# Fitting a minibinder to an EthD domain

A protein surface that combines helix, loop and strand poses a mixed chemical problem. Its hydrocarbon side chains need partners of matching shape, while its charges and backbone groups need something in return for any water they give up. The site considered here, on an EthD domain-containing protein from Hyphomicrobiales, is such a surface.

The target sequence: MSTKLVVMYPKPADPAQFDSYFRGTHAPLVAKMPGLRSSSFGPVSGPDGGEGPYFWIFVGTWDSKDALGAALSSPEGQTAVADIPNYSPDAPTIAVIDSTDV

The starting design, a 78-residue minibinder: SAEERAEAMVQLQLQILMILVEILEGKSPEAMELFDKEREELLEKYLNDPDVRAMVSEEKLREIAEKAREFVKELLAQ

In silico complex, binder last:
Amino acid sequence: MSTKLVVMYPKPADPAQFDSYFRGTHAPLVAKMPGLRSSSFGPVSGPDGGEGPYFWIFVGTWDSKDALGAALSSPEGQTAVADIPNYSPDAPTIAVIDSTDV
Amino acid sequence: SAEERAEAMVQLQLQILMILVEILEGKSPEAMELFDKEREELLEKYLNDPDVRAMVSEEKLREIAEKAREFVKELLAQ
Repeated sequence: MSTKLVVMYPKPADPAQFDSYFRGTHAPLVAKMPGLRSSSFGPVSGPDGGEGPYFWIFVGTWDSKDALGAALSSPEGQTAVADIPNYSPDAPTIAVIDSTDV
Repeated sequence: SAEERAEAMVQLQLQILMILVEILEGKSPEAMELFDKEREELLEKYLNDPDVRAMVSEEKLREIAEKAREFVKELLAQ
């Protein structure tokens, strides 16, 4: 059992700049968050390869809700969250998953 | 714009606070009390932050914070 933080981004005005900034600046900040076991991210498309309901999704995995809470409360977590408006001025949707691996 | 980014930052921090409160208190009555306490502290922090105040008016900060309170209240009532 693990806990996942899912951040779902709307389409930005400049998708290429979003992509470059996320990979080059934002992802390194996220990597510093305590307890982060793994992460994945990337652009989103629909099942037919067309546009999906979101432009980009990030998924980070922690061992528990308590581990996620400690990460979000940490200076590193606060720095990562504060960076989001620099590449996504439209606020993303954030969800938490109590995840069962099958 | 810089103003839009500052508003987005405030909204995101309140969204994170909602997640943290749910982690700590679930949907208990204590969750609403904790959220209100932490929300007021965050609001006071921004009201006294000259960088934030340069971009987001006091009226807007209070509006964002109150909308977050109403959202959590509705969520806990479900």

Every structure here is a prediction, and every change in binding is computed from it rather than measured. Each candidate is made from the best design so far, called the incumbent, and is compared with it.

## 1. L20K and I23V

Leu20 and Ile23 lie on the binder's first helix. The starting design cannot be placed reliably on the target, so neither has contacts to report. The candidate underperforms in silico, and its placement is also uncertain. Both substitutions reduce hydrophobic character, which may matter, but their effects cannot be separated.

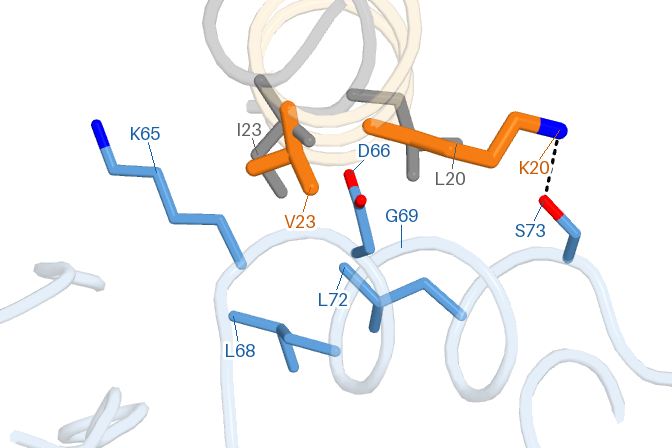
L20K and I23V near target Lys65, Gly69 and Leu72, with old side chains in gray, new ones in orange and target residues in blue. These views use one predicted model apiece and draw its polar contacts as dashes; the text goes by what most predictions agree on, which may be fewer bonds.

## 2. R5F

Binder Arg5, early in the first helix and without assignable contacts, trades its positive charge for an aromatic ring. This design underperforms the start in silico. No dependable binding geometry emerges, so contacts cannot explain the result.

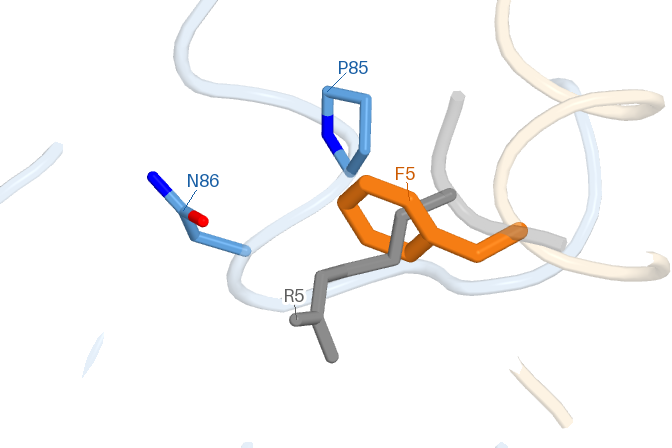
R5F beside target Pro85 and Asn86.

## 3. L12I

Leu12, another first-helix residue whose partners are unresolved, becomes its isomer isoleucine. In silico, the candidate outperforms the start by a wide margin and becomes the incumbent.

The binder now has a well-defined placement, with Ile12 nestled against target Ile84, Pro85 and Pro92. Isoleucine branches one carbon closer to the backbone than leucine does. Since size and hydrophobicity hardly change, shape is the likely reason for the gain.

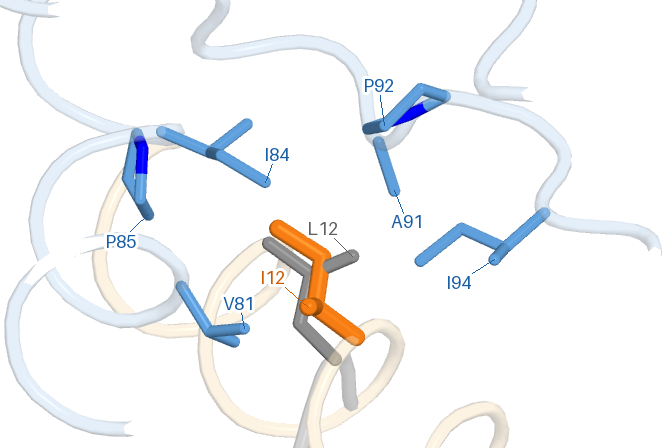
L12I among target Ile84, Pro85 and Pro92.

## 4. E4K and L24K

Two first-helix residues become lysine: Glu4, which grazes target Pro89, and Leu24, which has no consistent target contact. The pair outperforms the incumbent in silico, and both substitutions are carried forward.

Lys4 forms a salt bridge with target Asp90, while Lys24 remains without a steady partner. Reversing a negative charge near an aspartate is a plausible source of the gain, although neither substitution is tested alone.

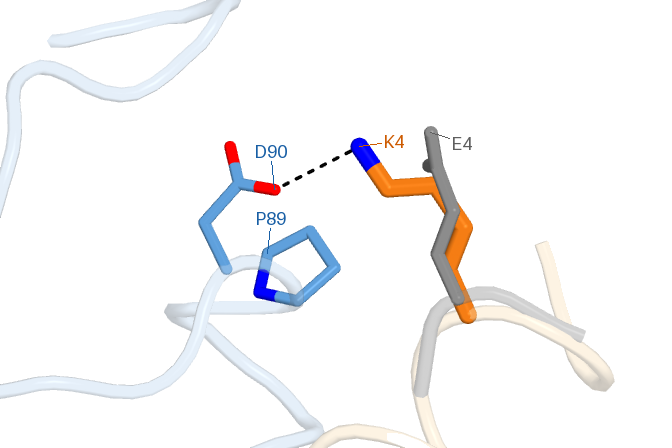
E4K next to target Pro89 and Asp90.

## 5. Q15H

Histidine replaces Gln15, which reaches from the middle of the first helix to hydrogen-bond with the backbone of target Pro92 and Ile94 and also rests against Ile94. The result underperforms in silico.

His15 keeps both interactions with Ile94 but loses the bond to Pro92. Glutamine's flexible arm ends in an amide that both donates and accepts hydrogen bonds, and a rigid ring probably cannot reproduce that geometry.

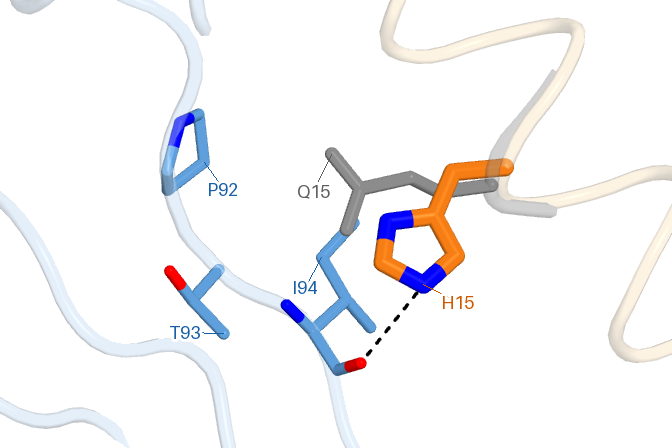
Q15H alongside target Pro92, Thr93 and Ile94.

## 6. K4W and E22Q

Both of these first-helix residues form salt bridges, Lys4 with target Asp90 and Glu22 with target Lys65. With tryptophan and glutamine in their places, the design underperforms in silico.

Trp4 only brushes target Pro89, and Gln22 has no lasting contact. Elsewhere, binder Ile12 picks up target Ala91 and binder Ala8 loses Pro89. The missing charge pairs may explain the decline, in unknown proportions.

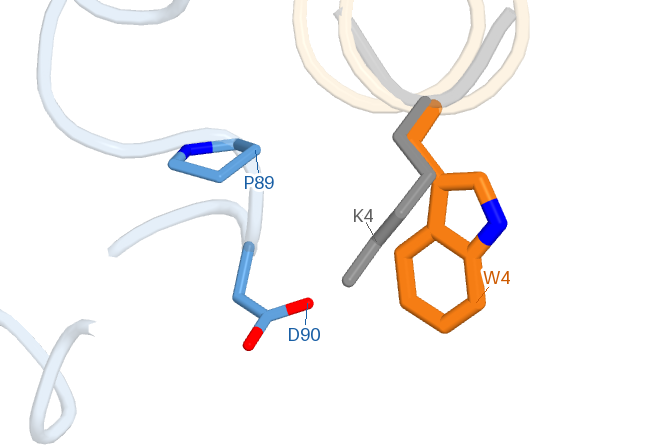
K4W near target Pro89 and Asp90.

## 7. I12F and Q13D

Binder Ile12, seated against target Ile84, Pro85 and Pro92, becomes phenylalanine. Its neighbor Gln13, hydrogen-bonded to target Gln78, becomes aspartate. The candidate underperforms heavily in silico.

Phe12 touches target Val81, Ile84, Pro92 and Ile94, while Asp13 just reaches Val81. The binder's Lys4 loses its salt bridge, and its Ala8 parts from target Pro85 and Pro89. The bulky ring may be prying the start of the helix away, though the new charge could also contribute.

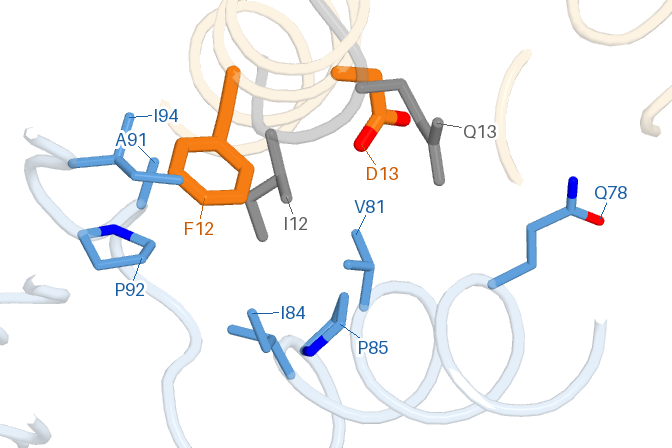
I12F and Q13D with target Gln78, Val81, Ile84, Pro85 and Pro92.

## 8. A8E and I23R

Charged residues replace two nonpolar ones on the first helix. Ala8 sits against target Pro85, Pro89 and Ala91, and Ile23 leans on target Lys65. In silico, this combination underperforms by a long way.

The binder no longer has a reliable placement. Glutamate may be too large and polar for alanine's niche, and arginine may repel Lys65, but there are no contacts to confirm either idea.

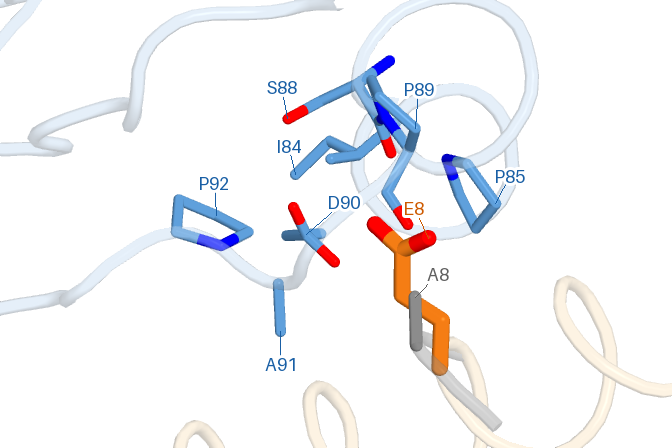
A8E beside target Pro85, Pro89, Asp90 and Ala91.

## 9. K4Q

Binder Lys4, the salt-bridge partner of target Asp90, becomes a neutral glutamine. The candidate roughly ties the incumbent in silico, so lysine stays.

Gln4 hydrogen-bonds to Asp90 and lies against target Pro89, which binder Ala8 stops touching. A positive charge thus seems optional here, provided the side chain offers the aspartate a polar partner.

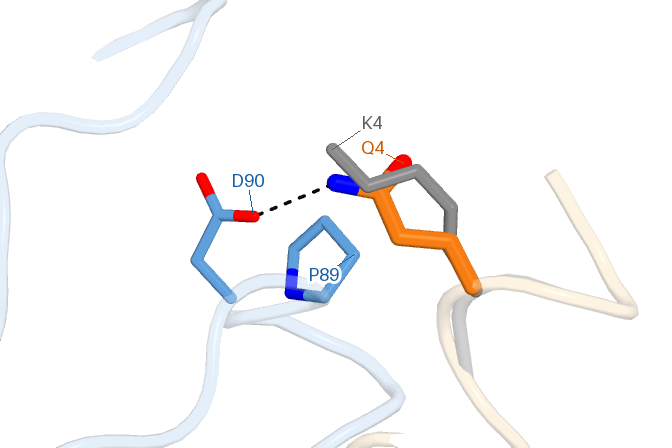
K4Q with target Pro89 and Asp90.

## 10. R5K

Binder Arg5 lies across target Pro85 and Pro89, and lysine keeps its charge on a smaller frame. The two designs perform about equally in silico, and arginine is retained.

Lys5 touches only Pro85. Given the earlier phenylalanine result, this position may prefer a flexible, positively charged side chain without depending on the Pro89 contact.

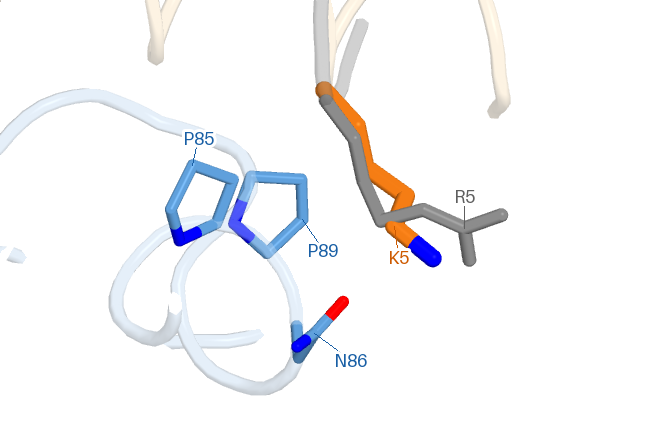
R5K near target Pro85, Asn86 and Pro89.

## 11. I19L and I23Q

Farther along the first helix, Ile19 covers the target's strand residues Ile94 and Val96, and Ile23 meets target Lys65. Changing them to leucine and glutamine gives a design that greatly underperforms in silico.

The contacts do not explain this: Leu19 keeps both partners, and Gln23 keeps Lys65 while adding a hydrogen bond to target Asp66. A poorer fit at 19 or the cost of partly burying an amide at 23 could be responsible.

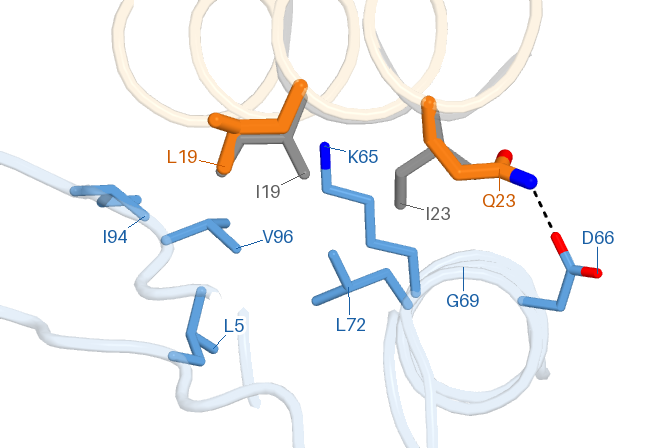
I19L and I23Q facing target Lys65, Asp66, Ile94 and Val96.

## 12. M9A and V72F

Met9, which skims target Pro85 from the first helix, shrinks to alanine. Val72, on the binder's fourth helix with no stable target contact, grows to phenylalanine. Together they outperform the incumbent in silico, and both are kept.

Ala9 still only skims Pro85, and Phe72 gains no steady partner, so these contacts offer no explanation. Alanine favors helices and phenylalanine might improve the binder's own packing, but neither can be credited individually.

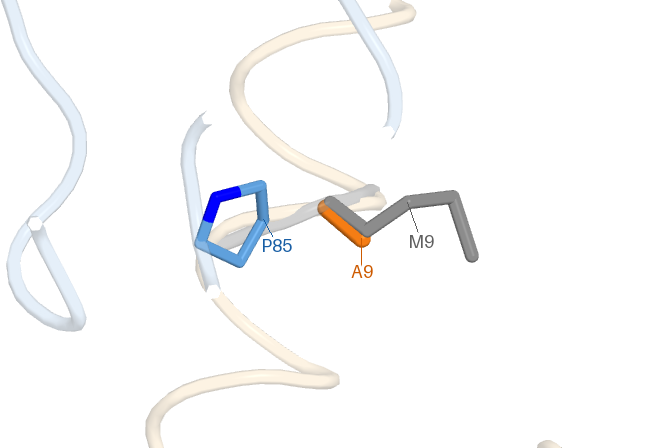
M9A beside target Pro85.

## 13. A9S and I19P

Serine replaces binder Ala9, at the fringe of target Pro85, and proline replaces binder Ile19, which covers target Ile94 and Val96. The candidate underperforms the new incumbent sharply in silico.

Ser9 remains marginal, and Pro19 retains only Val96. Binder Ile16 shifts from target Leu72 to Ile94, and binder Gln13 loses its bond to target Gln78. Proline lacks the backbone hydrogen that a helix relies on, making distortion at 19 the likelier cause.

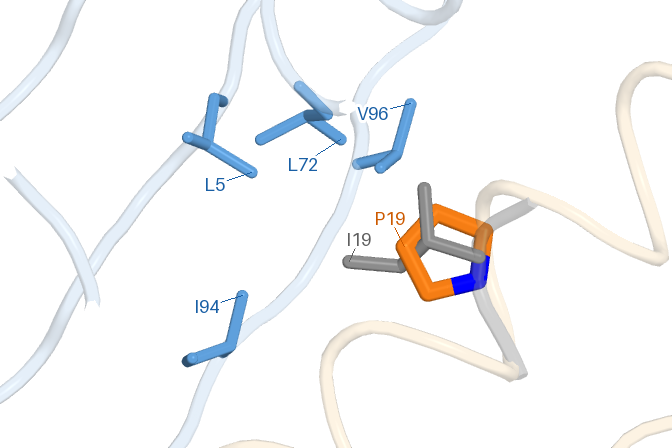
I19P among target Leu5, Leu72, Ile94 and Val96.

## 14. N48K

Asn48, on the binder's second helix, has no persistent contact with the target. Changing it to lysine leaves performance essentially level in silico, and the incumbent stands.

Lys48 finds no partner either. The hydrogen bond from binder Gln13 to target Gln78 disappears, which suggests that it contributes little.

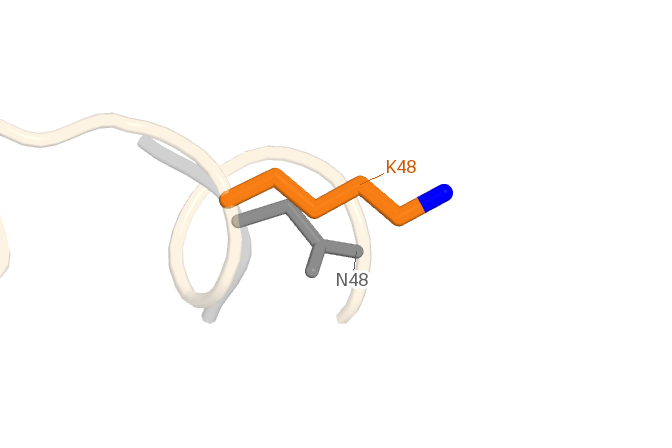
N48K, with no target residue close enough to be drawn.

## 15. I19F

Binder Ile19 now changes alone, placing an aromatic ring where it met target Ile94 and Val96. The design underperforms in silico.

Phe19 keeps both contacts and adds target Ala95. Touching more residues need not mean fitting better, and this stretch of strand probably suits isoleucine's compact, branched shape more than a broad ring.

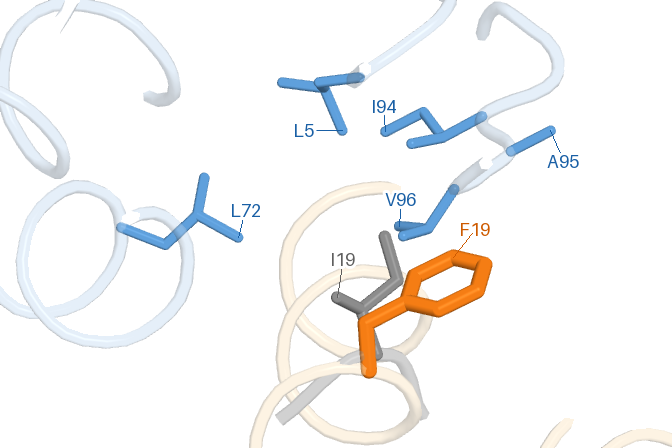
I19F over target Ile94, Ala95 and Val96.

## 16. Q15F and L20T

Binder Gln15, bonded to the backbone of target Pro92 and Ile94, becomes phenylalanine. Binder Leu20, resting on Gly69 and Leu72 of a target helix, becomes threonine. By a large margin, the pair underperforms in silico.

Phe15 still touches Ile94, but its ring cannot make the hydrogen bonds, and the shorter Thr20 reaches only Leu72. Lost polar pairing and thinner packing may both count.

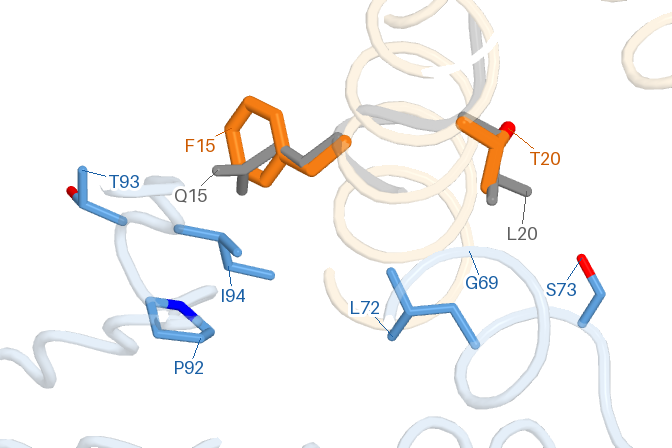
Q15F and L20T with target Gly69, Leu72, Pro92 and Ile94.

## 17. A8I and Q15N

Binder Ala8, against target Pro85 and Ala91, is enlarged to isoleucine, while the backbone-bonding Gln15 is shortened by one carbon. This candidate underperforms the incumbent in silico.

Ile8 adds target Pro89 and Asp90, and binder Ile12 gains target Val81. However, Asn15 only grazes target Pro92 and Ile94, binder Lys4 loses its salt bridge, and binder Arg5 leaves Pro89. Asparagine seems too short for the hydrogen bonds, and isoleucine may crowd the loop.

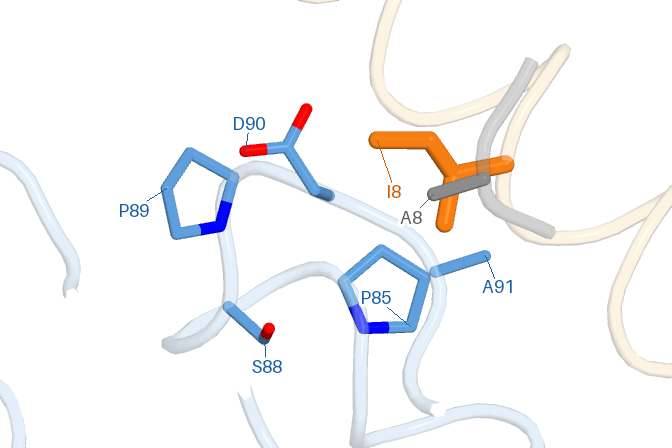
A8I near target Pro85, Pro89, Asp90 and Ala91.

## 18. I12M

Unbranched methionine takes the place of binder Ile12 against target Ile84, Pro85 and Pro92. With this single substitution, the design underperforms severely in silico.

Met12 retains all three partners and adds target Val81, so lost contacts are not the cause. As the comparison with leucine suggested, a stiffer side chain branched near the backbone may fill this space more snugly.

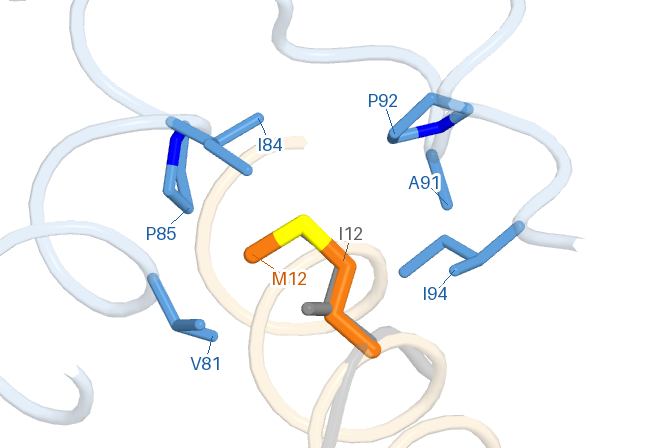
I12M among target Val81, Ile84, Pro85 and Pro92.

## 19. I12V and I19P

Binder Ile12, against target Ile84, Pro85 and Pro92, is trimmed to valine, and binder Ile19, against target Ile94 and Val96, becomes proline. The candidate substantially underperforms in silico, falling far behind the incumbent.

Val12 loses Pro85, and Pro19 touches target Leu72 and Val96. The binder's Arg5, Ala8 and Gln13 lose contacts with target Pro85, Ala91 and Gln78, respectively. A proline-distorted helix could account for much of this, so valine's own effect remains unknown.

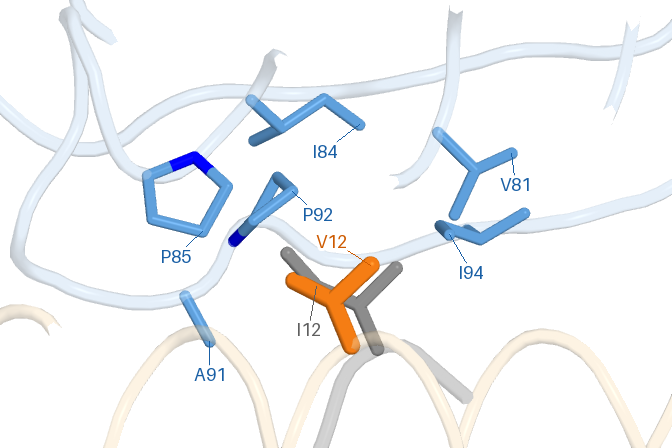
I12V beside target Ile84, Pro85 and Pro92.

## What this target wants from a binder

The best design overall is candidate 12, which carries E4K, M9A, L12I, L24K and V72F. It far outperforms the start in silico, and its interface is predicted with confidence.

Its sequence: SAEKRAEAAVQIQLQILMILVEIKEGKSPEAMELFDKEREELLEKYLNDPDVRAMVSEEKLREIAEKAREFFKELLAQ

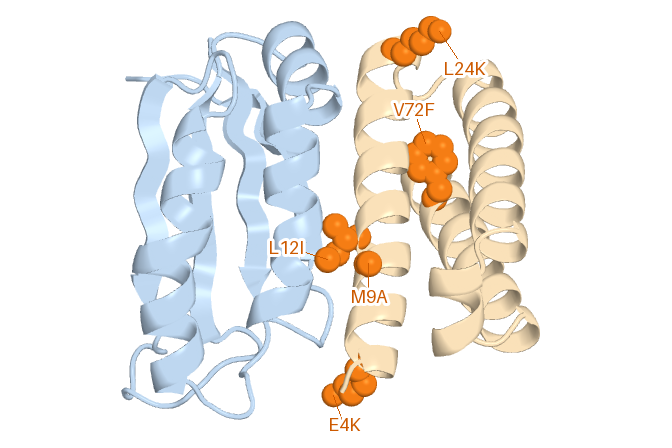
The final complex, with the target in pale blue, the binder in pale orange and side chains that differ from the start as orange spheres.

The predictions favor a single helix presenting a stripe of aliphatic side chains. Binder Ile12 meets target Ile84, Pro85 and Pro92, where isoleucine does far better than leucine or methionine. Binder Ile19 covers target Ile94 and Val96, where it is preferred to phenylalanine. The stripe also includes Ile16 against target Leu72 and Val81, Leu20 against target Gly69 and Leu72, and Ile23 against target Lys65, though none of these three is tested alone.

Polar groups complete the modelled interface. Binder Gln15 has the reach to bond with the backbone of target Pro92 and Ile94, and either lysine or glutamine at position 4 can pair with target Asp90. Arginine or lysine suits position 5, and a small alanine appears to suit position 8, which shares target Ala91 with binder Gln11.

The predictions argue against aromatic rings at 5, 12, 15 and 19. On the less direct evidence of paired substitutions, they also disfavor proline within the helix, bulk or charge at 8, and polar replacements at 20 and 23. Above all, they favor side chains of the appropriate shape over those that simply touch more of the target.